The target is the WYL domain-containing protein from Collinsella sp. AF33-16.

Target sequence: MGHSVCRISYRSMDDARPRERLVDPLRITANGDQTYLIAWDIAVDEQRTYRMDKIEGLALTEDSVVPHAPDVASLHDSLARTQRSAKLLMPFDMAEHLDWAGITLIERSGTDMATVTVHYGSERWLLSQIIAAGGAIRILDDPALSKRLCDMAKTLVCPL

Starting binder: SKKRRKRLKKRLKKLINFLEQLEAMYEEAKEDGDKELRELVKQEASEVMKYIEALLKELEDDDDDEEVKKLMKRFKKVLEKLKKQ

Structure prediction before any mutation:
């Protein structure tokens, strides 16, 4: 599977003239009367959203790209349809390095802590992650989920 | 570039995590008899595997990248779980 890098000429609202960008197109989406290009911007190495009516020029280049990962918003949408959310307290450094797909919000909580909002598809998966963190992660404002974590932890401990 | 590799590895970590969650969802849907969710999860997992494989291929040209080696092992582990039904 191969993609061609596109050169676009894009005029943002505050620019006096369009700027050229190299992008890897991912998809086109519509919202209301507007059509958007979702693409990976090569120079900044990030996914960006471009309004189609602000693209003044588009050309394919001869460069091929390795496919970039799917839109993170699409991954969250799939999880949201089948899942609940949780609020978790953890060290801020841990929160910044999480590789969880369903994170929708990270908020600082004081100097060293963060509150993370995560959508999850499997409670079993979530609870196993909390256990693996060795006590660094705490569940906020959900006594039922906290009880189920305790119940899972009891299955891991065998009385002598 | 070095910056590009860092972002690709970050993206790869999230995709592998998503696949791990999908595997758990699949097992739960199977236990619950939820045929529609099971098929949705199976479809999503197949797509995610394609992207993970593409990213690993892009990153495999540096044999000294221990983080990529760990990610490959992590991916293989979830694949084994998906094959066991």

All structures and binding outcomes here are computational estimates, and none has been measured.

The first design makes the binder mutations p.Lys13Ile, p.Ala24Asn, p.Glu28Met and p.Glu44Leu. Originally, Lys13 touches target Asp99, Ala24 grazes target Ser122 and Trp125, Glu28 bonds with target Ser122 and Arg124, and Glu44 hydrogen-bonds to target Ser78. Predicted binding is far weaker, and no reliable complex emerges, possibly because several polar partners are removed together. The starting binder remains the working design.

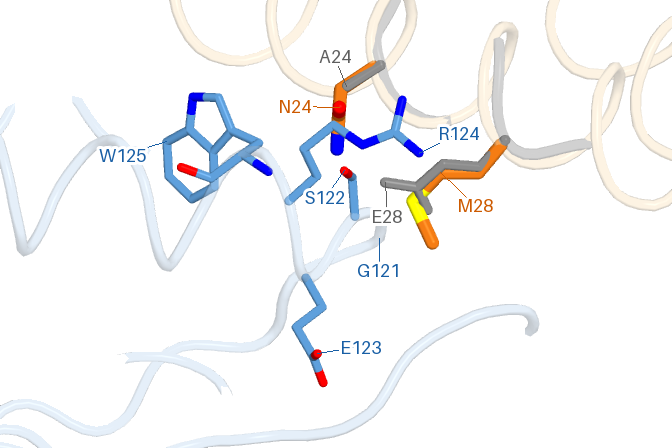
Mutations p.Glu28Met and p.Ala24Asn overlaid on the earlier pose near target Ser122, Arg124 and Trp125, with old side chains gray, new ones orange and target residues blue. Only one of the repeated predictions is pictured each time, with dashes for its possible hydrogen bonds; the text counts only contacts that most of the models share.

Next come p.Arg11Lys and p.Gln21Tyr. Arg11 contacts target Trp40, Ala69 and Pro70, while Gln21 lies against target Trp125. The modelled interaction is essentially unchanged, so neither is kept. Lys11 gains a salt bridge to target Asp71, and Tyr21 hydrogen-bonds to target His76 and Gly121, but lost contacts with target Trp40, Asp45 and Asp99 may offset these gains.

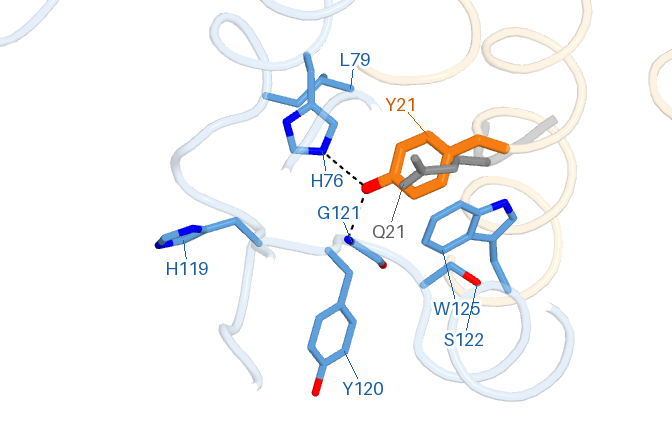
Mutation p.Gln21Tyr beside target His76, Gly121 and Trp125.

Mutations p.Phe18Glu and p.Tyr51Ile replace two rings, the first touching target Leu75 and Ala101, the second the target's Pro67–Pro70 loop. Predicted binding hardly moves, and the working design stands. Glu18 meets target Val72 and Ile51 retains most loop contacts, suggesting that neither ring is indispensable.

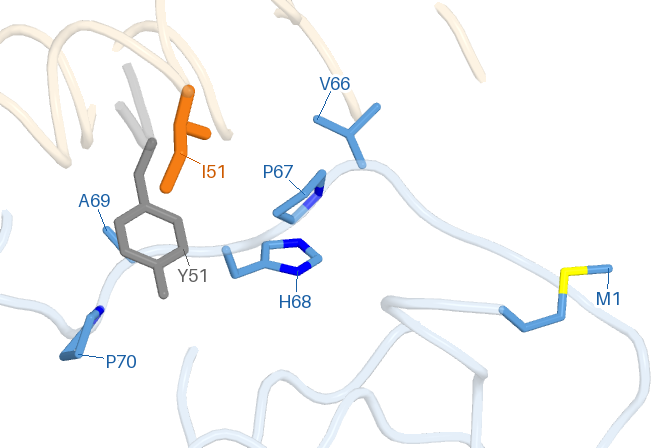
Mutation p.Tyr51Ile against target Pro67, His68, Ala69 and Pro70.

Another design combines p.Asn17Ile, p.Gln21Val, p.Ala24Trp and p.Glu58Val. Asn17 touches target Asp99 and Trp100 and hydrogen-bonds to the target's Ala101 backbone; Gln21 and Ala24 adjoin target Trp125, and Glu58 meets target Val66. The modelled interaction gets much weaker, and the set is discarded. The binder's placement is uncertain, though losing Asn17's hydrogen-bonding amide could contribute.

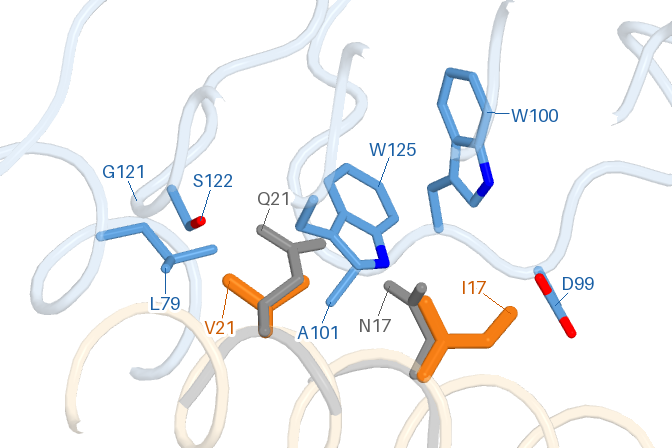
Mutations p.Gln21Val and p.Asn17Ile overlaid on the earlier pose near target Asp99, Ala101 and Trp125.

With p.Arg7Asn, p.Arg11Met, p.Met25His and p.Arg74Tyr, the residues replaced contact, respectively, target Asp45; Trp40, Ala69 and Pro70; Gly121 and Ser122; and Asp99. Predicted binding weakens sharply, and all four are dropped. No dependable pose results, but removing three arginines plausibly spoils the charge match with the target's aspartates.

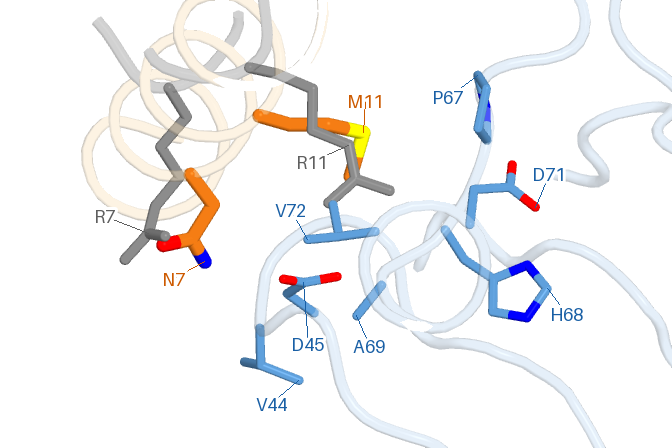
Mutations p.Arg11Met and p.Arg7Asn near target Asp45 and Ala69.

On the binder's second helix, p.Glu44Thr and p.Tyr51Thr shorten the partners of target Ser78 and the Pro67–Pro70 loop. The result is a far weaker modelled interaction, so the pair is rejected. Threonine may be too short for these contacts, although there is no trustworthy pose to check.

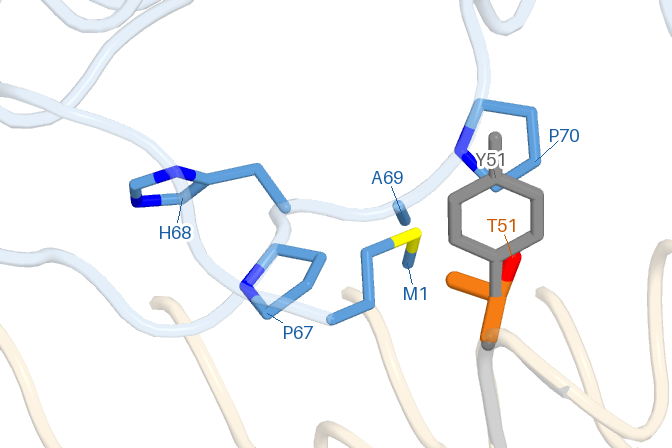
Mutation p.Tyr51Thr overlaid on the earlier pose beside target Pro67 through Pro70.

The next set is p.Asn17Val, p.Gln21Leu, p.Glu28Arg and p.Arg74Lys. Asn17 and Arg74 engage target Asp99, Gln21 touches target Trp125, and Glu28 pairs with target Arg124. Predicted binding is much weaker, and nothing is retained. The complex cannot be placed reliably; repulsion between binder Arg28 and target Arg124 is one possible cause.

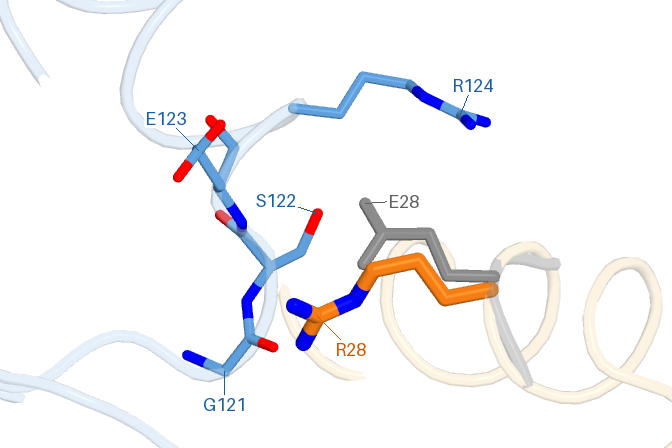
Mutation p.Glu28Arg overlaid on the earlier pose near target Ser122 and Arg124.

Mutations p.Ala24Tyr and p.Glu44Gln alter a small residue that skims target Ser122 and Trp125 and an acid that hydrogen-bonds to target Ser78. The modelled interaction gets far stronger, and this becomes the working design. Tyr24 rests against target Arg124 and Trp125, while Gln44 preserves the hydrogen bond. An aromatic ring suits the flat faces of arginine and tryptophan, which may explain the gain, but neither mutation is tested alone.

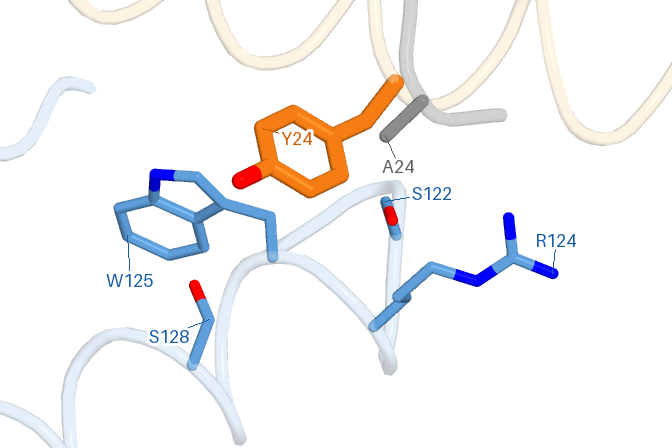
Mutation p.Ala24Tyr beside target Arg124, Trp125 and Ser128.

To this background are added p.Arg4Trp, p.Leu15Ala, p.Val48His and p.Tyr51Phe. Arg4 forms a salt bridge with target Asp45, Leu15 and Tyr51 meet the target loop around Ala69, and Val48 brushes target Leu75. Predicted binding falls steeply, and the additions are discarded. Without a credible pose, lost charge pairing cannot be distinguished from disturbed packing.

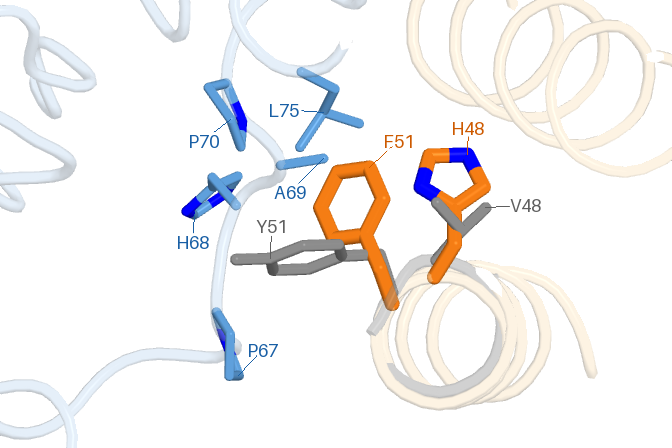
Mutations p.Tyr51Phe and p.Val48His overlaid on the earlier pose near target Ala69, Pro70 and Leu75.

The pair p.Arg11Lys and p.Gln21Tyr returns, replacing residues that touch target Trp40 and Trp125, respectively. This time predicted binding is weaker, and the working design stands. Lys11 hydrogen-bonds to target Ala69 and Tyr21 to target His76 and Gly121. However, binder Asn17 trades its packing and its bond to target Ala101 for a bond to target Asp99, perhaps a poor exchange.

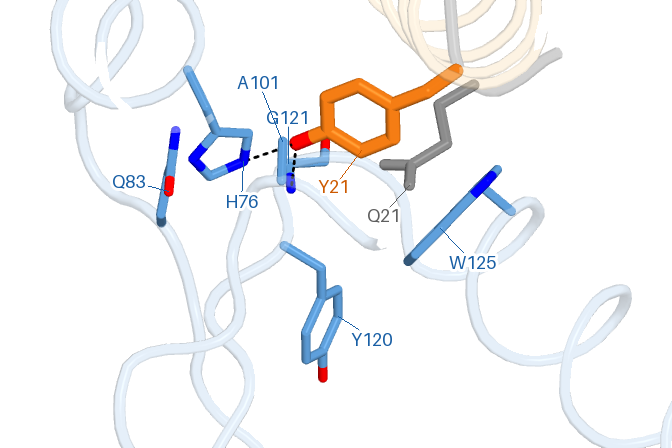
Mutation p.Gln21Tyr among target His76, Ala101, Gly121 and Trp125.

The following design carries p.Phe18Tyr, p.Tyr24Phe, p.Glu31Lys and p.Ala54Phe. Phe18 contacts target Val72, Leu75, His76 and Ala101, Tyr24 and Glu31 engage target Arg124, and Ala54 grazes target Pro67. The modelled interaction becomes much weaker, so none is adopted. Tyr18 bonds to the target's Leu75 backbone, Phe24 preserves the ring contacts, and Phe54 reaches target Val66 and Pro67. Lys31 loses the salt bridge and may repel target Arg124; lost packing at target Trp40 and Ala69 could also matter.

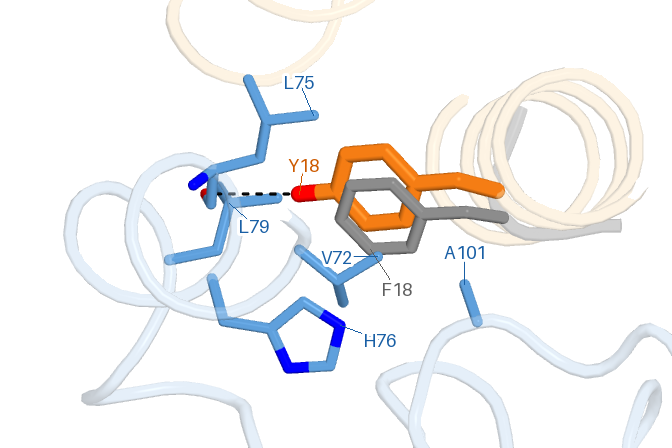
Mutation p.Phe18Tyr near target Val72, Leu75, His76 and Ala101.

Mutations p.Arg11Lys and p.Lys13Arg exchange basic residues touching target Trp40 and Asp99, respectively. Predicted binding stays level, and neither is carried forward. Lys11 now pairs with target Asp45 and Arg13 still touches target Asp99, so conserving charge appears sufficient here.

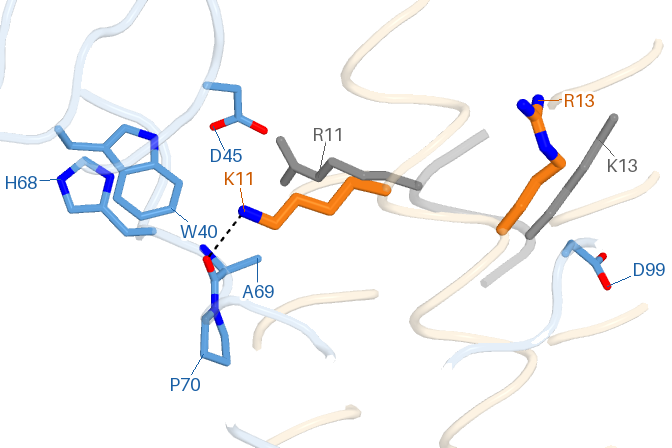
Mutations p.Arg11Lys and p.Lys13Arg with target Trp40, Asp45 and Asp99.

In p.Arg7Asn, p.Arg11Lys, p.Phe18His and p.Gln21Tyr, the outgoing residues contact, in order, the target's Val44 backbone, Trp40, the patch around Leu75, and Trp125. A far weaker modelled interaction leaves the working design in place. No convincing pose emerges, so contacts cannot identify the cause.

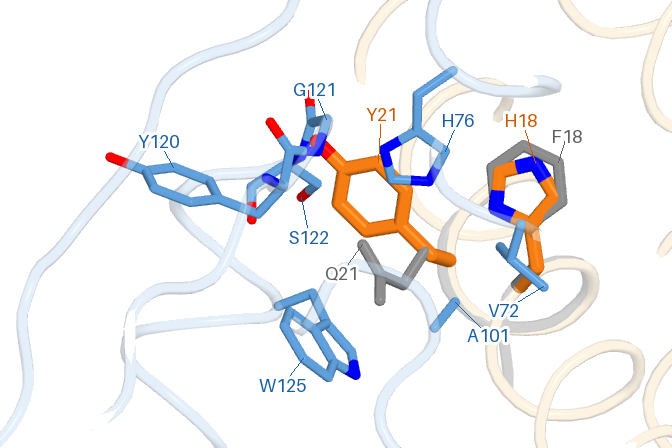
Mutations p.Gln21Tyr and p.Phe18His overlaid on the earlier pose near target Val72, His76 and Trp125.

Next, p.Lys14Met and p.Gln21Trp replace a lysine lightly touching target Val72 and Asp99–Ala101 and a glutamine against target Trp125. Predicted binding is far weaker, and both are dropped. The geometry is uncertain, but tryptophan may crowd the site, or the positive charge near target Asp99 may be missed.

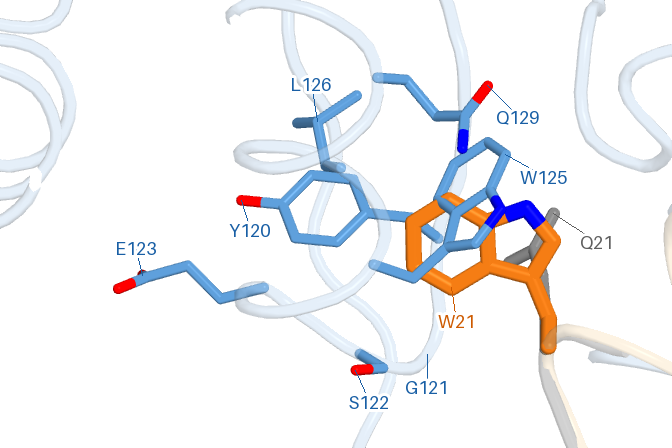
Mutation p.Gln21Trp overlaid on the earlier pose near target Gly121 and Trp125.

Another design joins p.Arg4Ser, p.Arg11Lys, p.Leu22Tyr and p.Glu28Asp. Arg4 pairs with target Asp45, Arg11 touches target Trp40, Leu22 skims target Leu79, and Glu28 bonds with target Ser122 and Arg124. The modelled interaction weakens greatly, and the set is rejected. Lys11 keeps its contact, Asp28 keeps both bonds, and Tyr22 adds little. The salt bridges from binder positions 4 and 31 disappear, which may contribute.

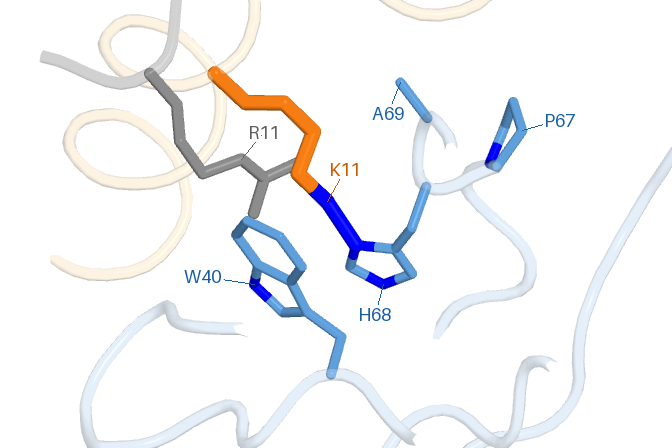
Mutation p.Arg11Lys beside target Trp40, His68 and Ala69.

Mutations p.Phe18Tyr, p.Glu28Asp, p.Leu40Glu and p.Leu55Tyr follow. Phe18 occupies the target's Leu75 patch, Glu28 bonds with target Ser122 and Arg124, Leu40 touches target Leu79, and Leu55 has no consistent partner. Predicted binding is stronger, and all four enter the working design. Tyr18 contacts target Leu75 and Ala101, Asp28 retains both bonds, and Glu40 makes no lasting contact. Tyr55 reaches target Ala69, and the binder's Tyr24 backbone bonds to target Arg124. These additions may outweigh the loss of binder Glu31's salt bridge, though no single mutation can be credited.

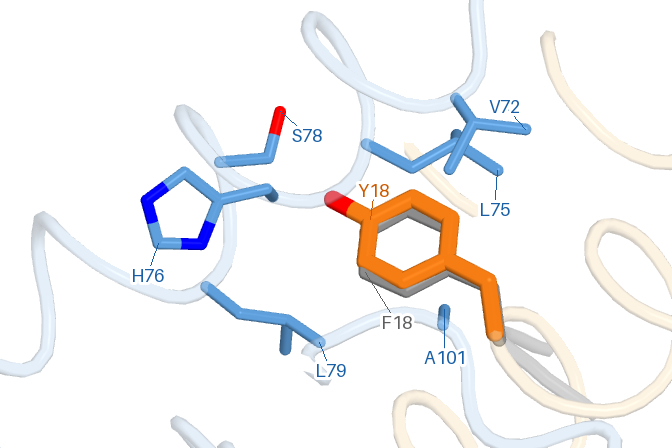
Mutation p.Phe18Tyr among target Leu75, His76, Leu79 and Ala101.

Mutations p.Gln21Tyr and p.Glu27Gln change a residue contacting target Gly121 and Trp125 and another salt-bridged to target Arg124. The modelled interaction is about as strong as before, so neither is kept. Tyr21 adds a hydrogen bond to target His76, while neutral Gln27 gives up the salt bridge; gains and losses probably cancel.

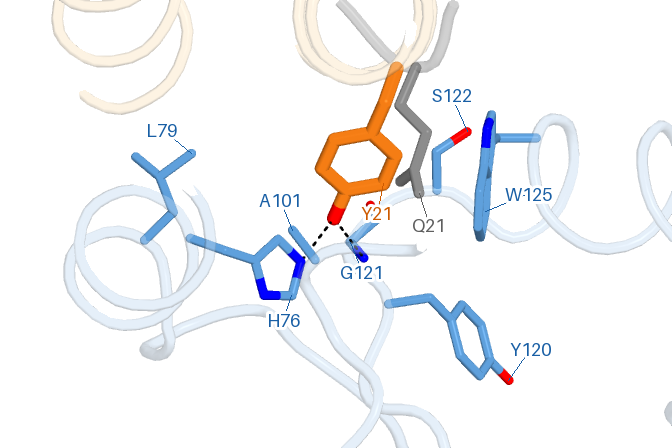
Mutation p.Gln21Tyr near target His76, Gly121 and Trp125.

The best design overall therefore carries p.Phe18Tyr, p.Ala24Tyr, p.Glu28Asp, p.Leu40Glu, p.Glu44Gln and p.Leu55Tyr. Its interface is confidently modelled, and its predicted binding is far stronger than the starting binder's.

Final binder: SKKRRKRLKKRLKKLINYLEQLEYMYEDAKEDGDKELREEVKQQASEVMKYIEAYLKELEDDDDDEEVKKLMKRFKKVLEKLKKQ

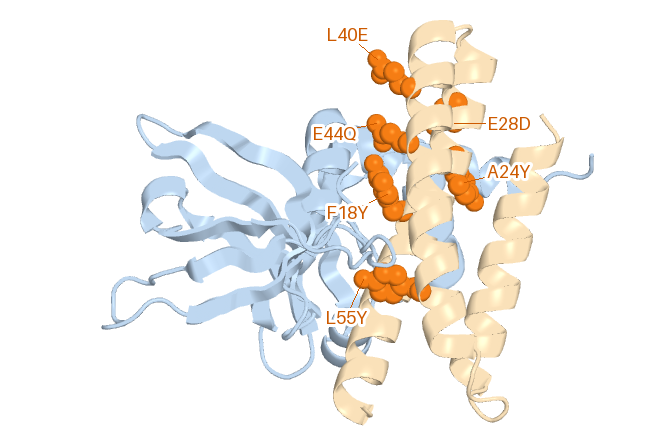
The final complex, with the target pale blue, the binder pale orange and side chains that differ from the start as orange spheres.

The predictions favor a binder whose first helix carries most of the interface. At one end, basic residues at positions 4, 7 and 11 face target Asp45. In the middle, Asn17 bonds to the target's Ala101 backbone, Tyr18 covers target Leu75, and Lys14 meets target Asp99, helped by Arg74 from the third helix. At the other end, Gln21 and Tyr24 lie against target Trp125, while acids at 27 and 28 pair with target Arg124. On the second helix, bulky side chains at 51 and 55 cover the target loop around Ala69.

The predictions argue against stripping away the basic residues, placing positive charge near target Arg124, or making binder positions 17 and 28 hydrophobic, although each warning rests on combined mutations. Larger rings at binder position 21 never accompany an improvement, even when they add hydrogen bonds: extra contacts do not by themselves mean stronger predicted binding.